The surface covered by this nanobody lay on a DUF4279 domain-containing protein from Colidextribacter sp. OB.20. It comprised two helical stretches and neighbouring loops, with leucines and other hydrophobic residues among charged and polar ones.

Target sequence: MMMQTRNSCYTYFKITGDFDPDEVTHLLSLQPTRTWKIGDFRKNGTKYDFAVWEIGRCKEYDVFVENQMRKTIAPLLDKINLLNLIHRNNNVAFVLEIVPTIYVGDQEPCLAPPLDVIDFCHATRTEIDIDMYVYGIDE

Starting nanobody: QVQLQESGGGLVQAGGSLRLSCAASGSDFIIFLWGWYRQAPGKQRELVAVIDDDVIVYADSVKGRFTISRDNAKNTVYLQMDSLRPEDTAVYYCNASPKGSILKSYWGQGTQVTVSS

Computed backbone of the complex, before any changes:
Amino acid sequence: MMMQTRNSCYTYFKITGDFDPDEVTHLLSLQPTRTWKIGDFRKNGTKYDFAVWEIGRCKEYDVFVENQMRKTIAPLLDKINLLNLIHRNNNVAFVLEIVPTIYVGDQEPCLAPPLDVIDFCHATRTEIDIDMYVYGIDE
Amino acid sequence: QVQLQESGGGLVQAGGSLRLSCAASGSDFIIFLWGWYRQAPGKQRELVAVIDDDVIVYADSVKGRFTISRDNAKNTVYLQMDSLRPEDTAVYYCNASPKGSILKSYWGQGTQVTVSS
Repeated sequence: MMMQTRNSCYTYFKITGDFDPDEVTHLLSLQPTRTWKIGDFRKNGTKYDFAVWEIGRCKEYDVFVENQMRKTIAPLLDKINLLNLIHRNNNVAFVLEIVPTIYVGDQEPCLAPPLDVIDFCHATRTEIDIDMYVYGIDE
Repeated sequence: QVQLQESGGGLVQAGGSLRLSCAASGSDFIIFLWGWYRQAPGKQRELVAVIDDDVIVYADSVKGRFTISRDNAKNTVYLQMDSLRPEDTAVYYCNASPKGSILKSYWGQGTQVTVSS
């Protein structure tokens, strides 16, 4: 039985670098969740000097993050050869982003990537990054 | 600038074969990644096959039936399509990515393939 918590996490896979995201969409035959192109404006008025292609970002209130990691990479599992072509032929980076929000005092999250996620990241040379936000420190 | 011209489309009965060709012309360039894509009416453009120097990748729906190949001397890519099915009916587009390490590619105008039952 899972306890309800204020803690949340979303995960997403991203490609960043000097490329056109529309070409990634065509090659992978996958619709991204978010993209931006070199030259697009940020909210602060500066321009992006790199492009981004992302898939995922489904936020969940669950202390076990493995299922959303699997959900994020699921549409990519039959694309490993195409992802490796993108990586080899272009100056890009692949990252699986894990973004937990944690409230001190709530149940500790389980952020362990399972072996099938690790195998995917290894096969595609995808970095795993945890971008953690913690609230309730100094209270 | 790179210009791509597809040819070899047409009408064929189910179970039949077609060979598509796509030739690149224009400025001096080296193509390192060729692709074939297709778009059926009302559907999104989808990958069929890609080829670079070392690797060939096919969509699952065409594996074992389609063969991509290239002739570097002619700056040409081919798609041999065997055991054609009505669901292969689409406009087929050639795609080429020149050497340069930035994912930038060029598209042909498309050639119609129609497979009748």

All structures and mutation effects came from computation, with nothing measured experimentally. Numbering is sequential along each chain rather than by an antibody scheme.

At the start, the binder's framework residues Y37, L47 and W107 covered target H26, L27 and L82. In CDR2, D52 formed a salt bridge with target R88, while in CDR3, I102 rested against target D18 and S105 hydrogen-bonded to target E23.

The first design, F32Q/K104R, scored above the start. In CDR1, glutamine replaced phenylalanine's packing on target N89 with a hydrogen bond. In CDR3, where lysine had lacked a steady partner, the longer arginine made a salt bridge to target D18 and touched target F19. Binder I102 and L103 also gained packing, though L47 lost some. Either mutation could have been responsible, and both were carried forward as the running best.

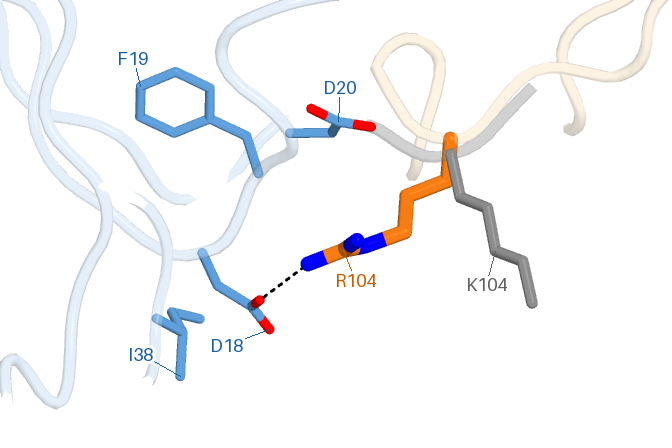
K104R near target D18, F19 and D20, with the old side chain gray, the new one orange and target residues blue. Here and below, any dashes link polar atoms that lie close in one sampled model; some don't hold up in repeat predictions, and the text doesn't count them.

Q32E/L103Y was predicted to weaken binding greatly. Binder L103 had nestled among target F19, E23, V24, I86 and N90, and Q32 had hydrogen-bonded to target N89. The variant could not be placed reliably, so a poor fit of the larger, more polar tyrosine was only one possibility.

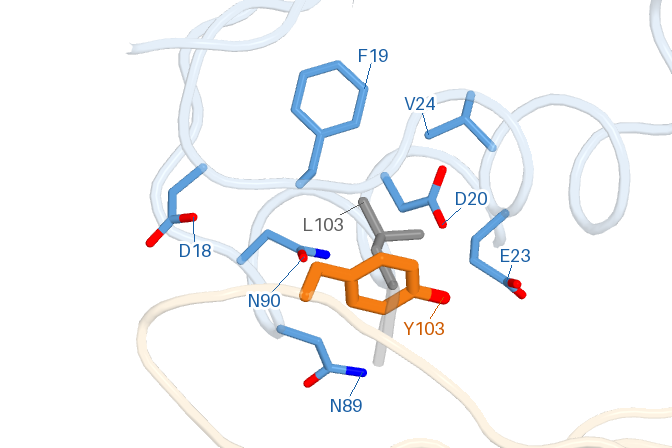
L103Y beside target F19, E23, V24 and N90.

D54L/G100S/L103Y scored far below the running best, with no dependable binding position. Besides repeating the tyrosine, it removed the charge that paired binder D54 with target R88 and added a side chain at G100, which had skimmed target N89 and N90. Any of these could have contributed.

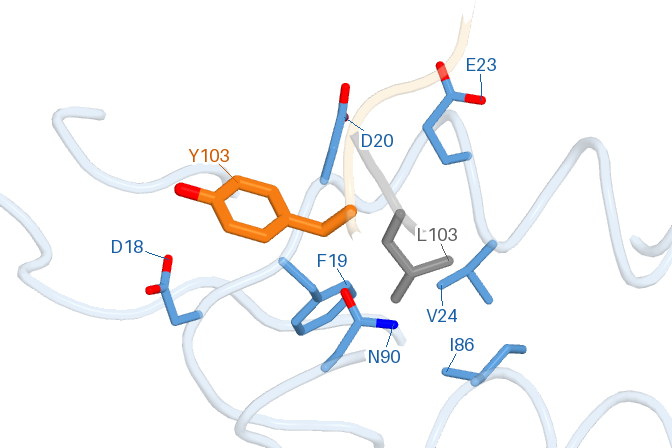
L103Y among target F19, E23, V24 and I86.

With V50F/L103Y/R104Y, the nanobody was expected to be a much weaker binder, and its placement was uncertain. Binder V50 had only grazed target L27 and L82, while tyrosine could not reproduce the salt bridge from R104 to target D18. The recurring L103Y was a suspect, but it was never tried alone.

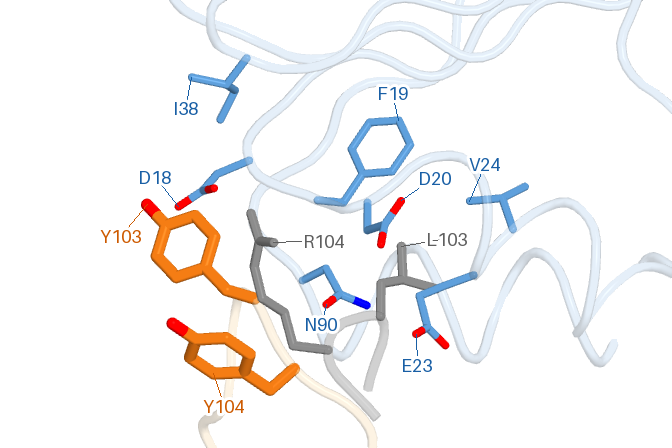
L103Y/R104Y laid onto the earlier design's pose, near target D18, F19, E23 and V24.

V57I/I102L was expected to hurt badly. In CDR2, V57 had packed against target L82, while in CDR3, I102 had contacted target L85, I86 and N89 and made a backbone hydrogen bond to target N90. Both mutations preserved hydrophobic character, and without a trustworthy complex the contacts did not explain the drop.

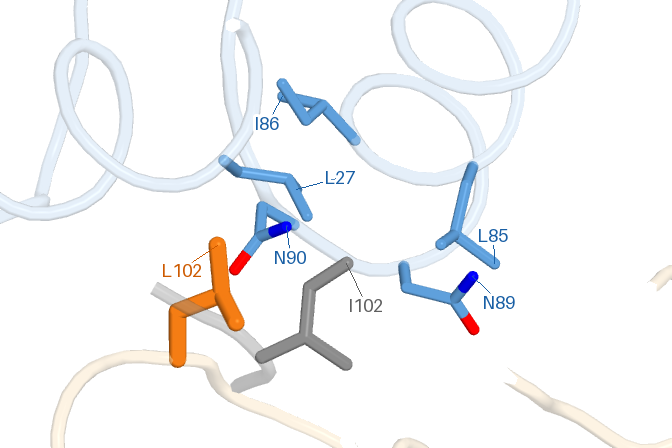
I102L laid onto the earlier design's pose, beside target L85, I86, N89 and N90.

For V57F/L103I/S105A, the prediction was much weaker binding, with no settled arrangement on the target. Alanine lacked the hydroxyl of binder S105, a hydrogen-bond partner of target E23. The other mutations added bulk beside target L82 and shifted a side-chain branch near target F19 and V24, possibly disturbing the fit.

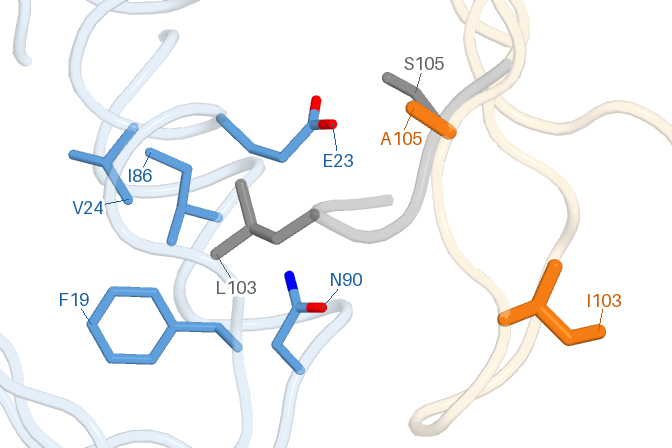
L103I/S105A overlaid on the earlier design's pose, with target F19, E23, V24 and I86.

V50I/L103V/R104T also scored far below the running best and could not be positioned with confidence. Isoleucine enlarged a marginal CDR2 contact. In CDR3, the shorter valine may have reached less of the patch at target F19, V24 and I86, and threonine had no charge to offer target D18.

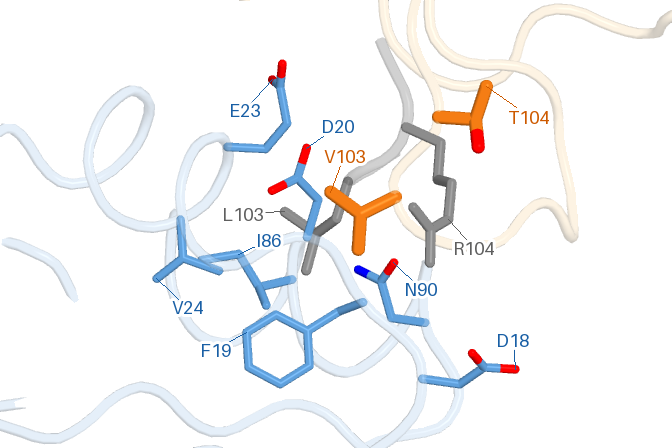
L103V/R104T near target D18, F19, V24 and I86.

V57I/S101L/I102L was predicted to strengthen binding. The larger I57 extended its packing from target L82 to target N81 and L85, and CDR3 rearranged. Where S101 had brushed target N89 and N90, L101 lay against target E23 and I86 and formed a backbone-to-backbone hydrogen bond with target D20. Binder residue 102 moved from target L85, I86 and N89 to target D18, and L103 gave up its packing on target F19, E23 and V24.

Only S101L separated this design from V57I/I102L, so it made the difference in that background, probably by letting L101 take over part of L103's site. All three mutations joined the running best.

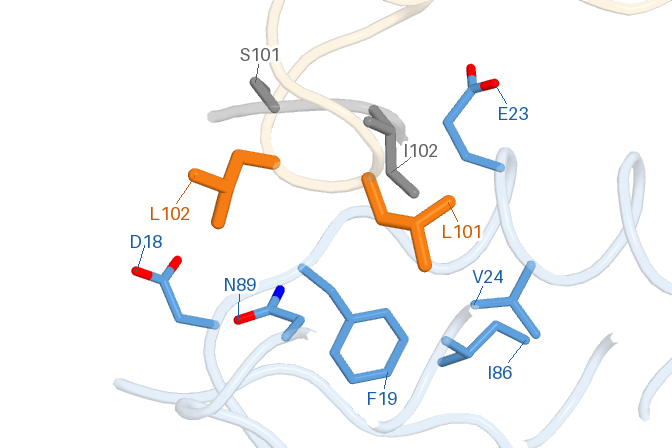
S101L/I102L with the old binder laid onto the new pose, near target D18, F19, E23 and I86.

D28T/L33I, in CDR1, was expected to be a far weaker binder than the new running best. Binder position 28 had no stable contact before or after. L33 had packed on target L85, whereas I33 merely grazed target N89, suggesting that leucine's shape suited this hydrophobic contact, although an indirect effect of D28T remained possible.

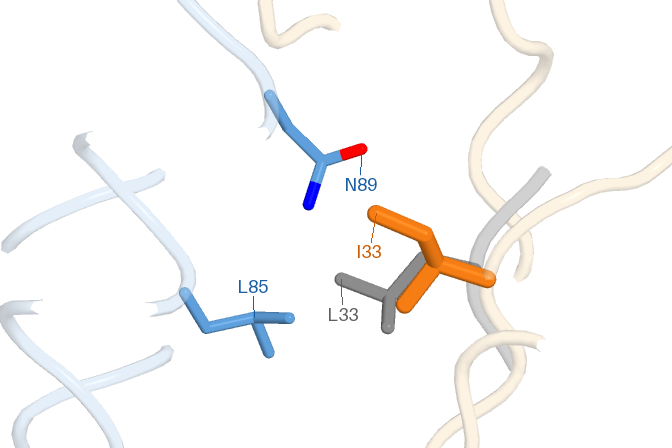
L33I beside target L85 and N89.

The CDR2 design D52E/D54N/V55I scored below the running best. Binder E52 kept the salt bridge to target R88 and added packing on target L85, and I55 leaned on the same arginine more than valine had. Neutral N54, however, lost both the packing and the salt bridge of D54, which may have outweighed those gains.

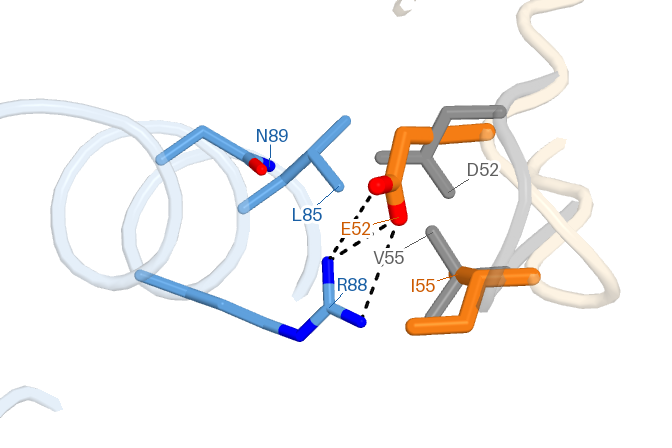
D52E/V55I with target L85, R88 and N89.

Q32F/L102F was predicted to weaken binding sharply. Binder Q32 no longer had a steady contact, and phenylalanine restored packing on target N89, while residue 102 switched from target D18 to target F19. Elsewhere, binder D54 lost its salt bridge to target R88 and I57 its contact with target L85, so accommodating the rings may have displaced CDR2.

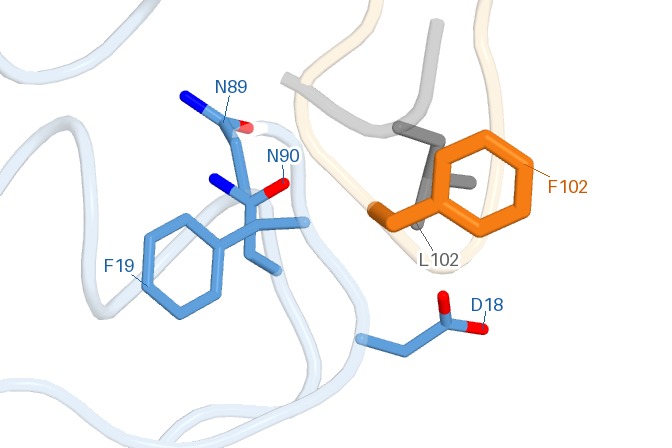
L102F near target D18, F19, N89 and N90.

V55I/L101S/R104K was expected to hurt considerably. Serine lost all the contacts binder L101 had made with target D20, E23 and I86, and L102 came away from target D18. I55 gained packing on target L85 as I57 lost it. Because R104 had by then been only lightly engaged, removal of the leucine seemed the likeliest cause.

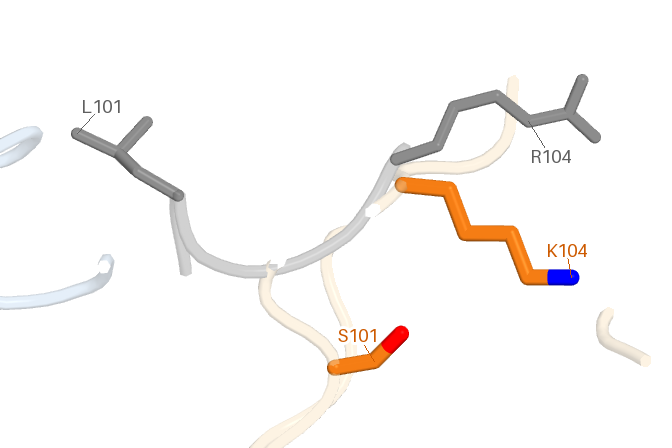
L101S/R104K with the old binder laid onto the new pose and no target residue close enough to draw.

D52N/L102F/L103K scored about level with the running best, which was retained. Binder N52 lost the salt bridge to target R88, while K103 formed one with target D18, where leucine had only grazed target E23. F102 left target D18, took over L101's contacts with target D20, E23 and I86, and also reached target L27, L85 and N90. Gains and losses apparently balanced.

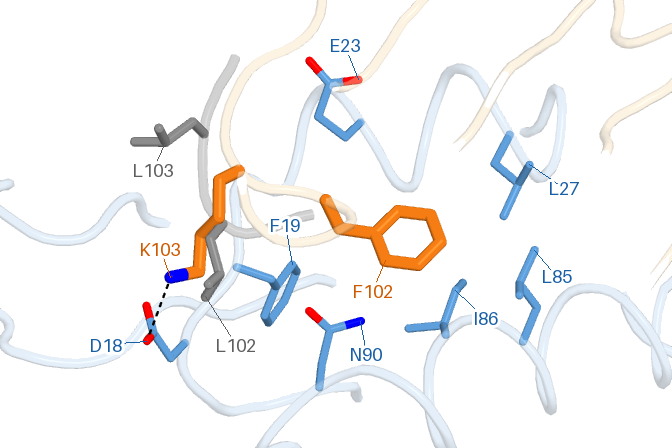
L102F/L103K with the old binder laid onto the new pose, among target D18, E23, L27, L85 and I86.

D52I/L101A gave what was expected to be a much weaker binder, with no reliable model of the complex. Isoleucine could not pair with target R88 as aspartate had, and alanine lacked most of the side chain that had covered target E23 and I86. The two effects could not be separated.

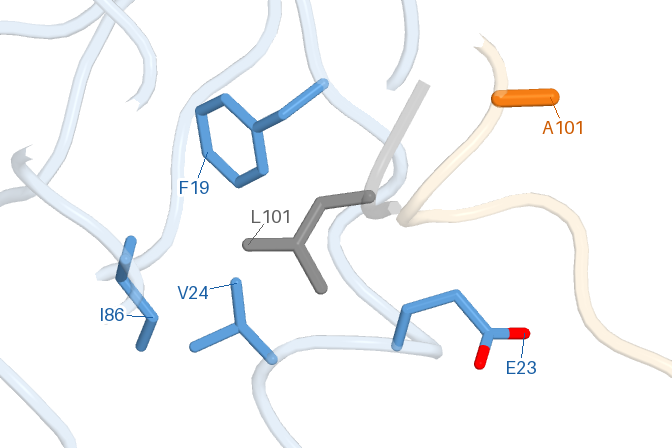
L101A laid onto the earlier design's pose, beside target F19, E23, V24 and I86.

V55N/I57T/S105Q scored far below the running best, and its position on the target was unresolved. Binder V55 had sat near target L85 and R88, and I57 against target N81, L82 and L85, so polar replacements plausibly suited those leucines poorly. Glutamine may also have been too long to preserve S105's hydrogen bonding to target E23.

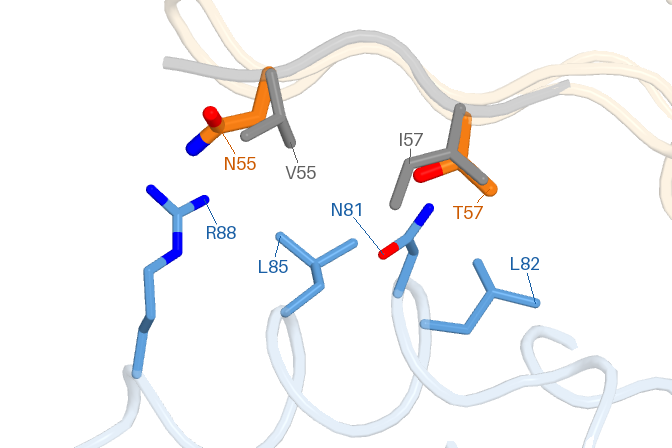
V55N/I57T overlaid on the earlier design's pose, with target N81, L82, L85 and R88.

The best design overall was F32Q/V57I/S101L/I102L/K104R. It was expected to be a much stronger binder than the start, with moderate confidence in its modelled interface.

Final sequence: QVQLQESGGGLVQAGGSLRLSCAASGSDFIIQLWGWYRQAPGKQRELVAVIDDDVIIYADSVKGRFTISRDNAKNTVYLQMDSLRPEDTAVYYCNASPKGLLLRSYWGQGTQVTVSS

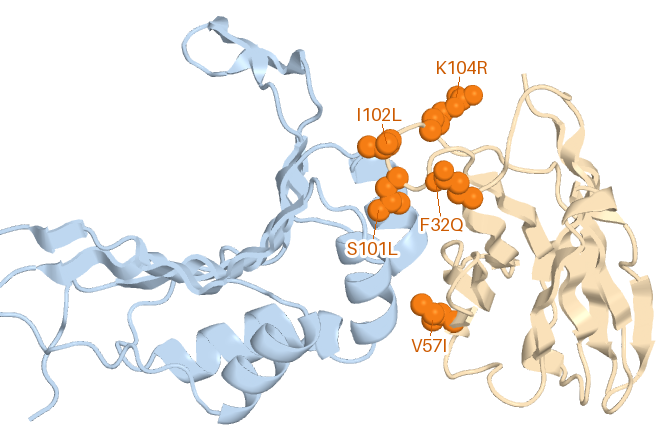
The whole final complex, with the target pale blue, the binder pale orange and side chains that differ from the start as orange spheres.

On this target, the predictions favored a sizeable hydrophobic CDR3 side chain against target E23 and I86, together with a backbone hydrogen bond to target D20. Binder L101 supplied both, and F102 did so in a comparable design. They also favored aliphatic packing from binder L33 and I57 on the helix bearing target L82 and L85, acidic residues at binder positions 52 and 54 facing target R88, and a small hydrogen-bonding residue at binder position 105 beside target E23. Framework Y37 and W107 on target H26, and L47 on target S29 and L82, completed the interface.

The predictions disfavored designs that shrank binder residue 101, removed the charge at 54, made 57 polar or replaced S105, as well as those with tyrosine at 103 in the earlier loop arrangement. These lessons came from combined mutations and depended on context, since even one CDR3 substitution could change how its neighbours fared.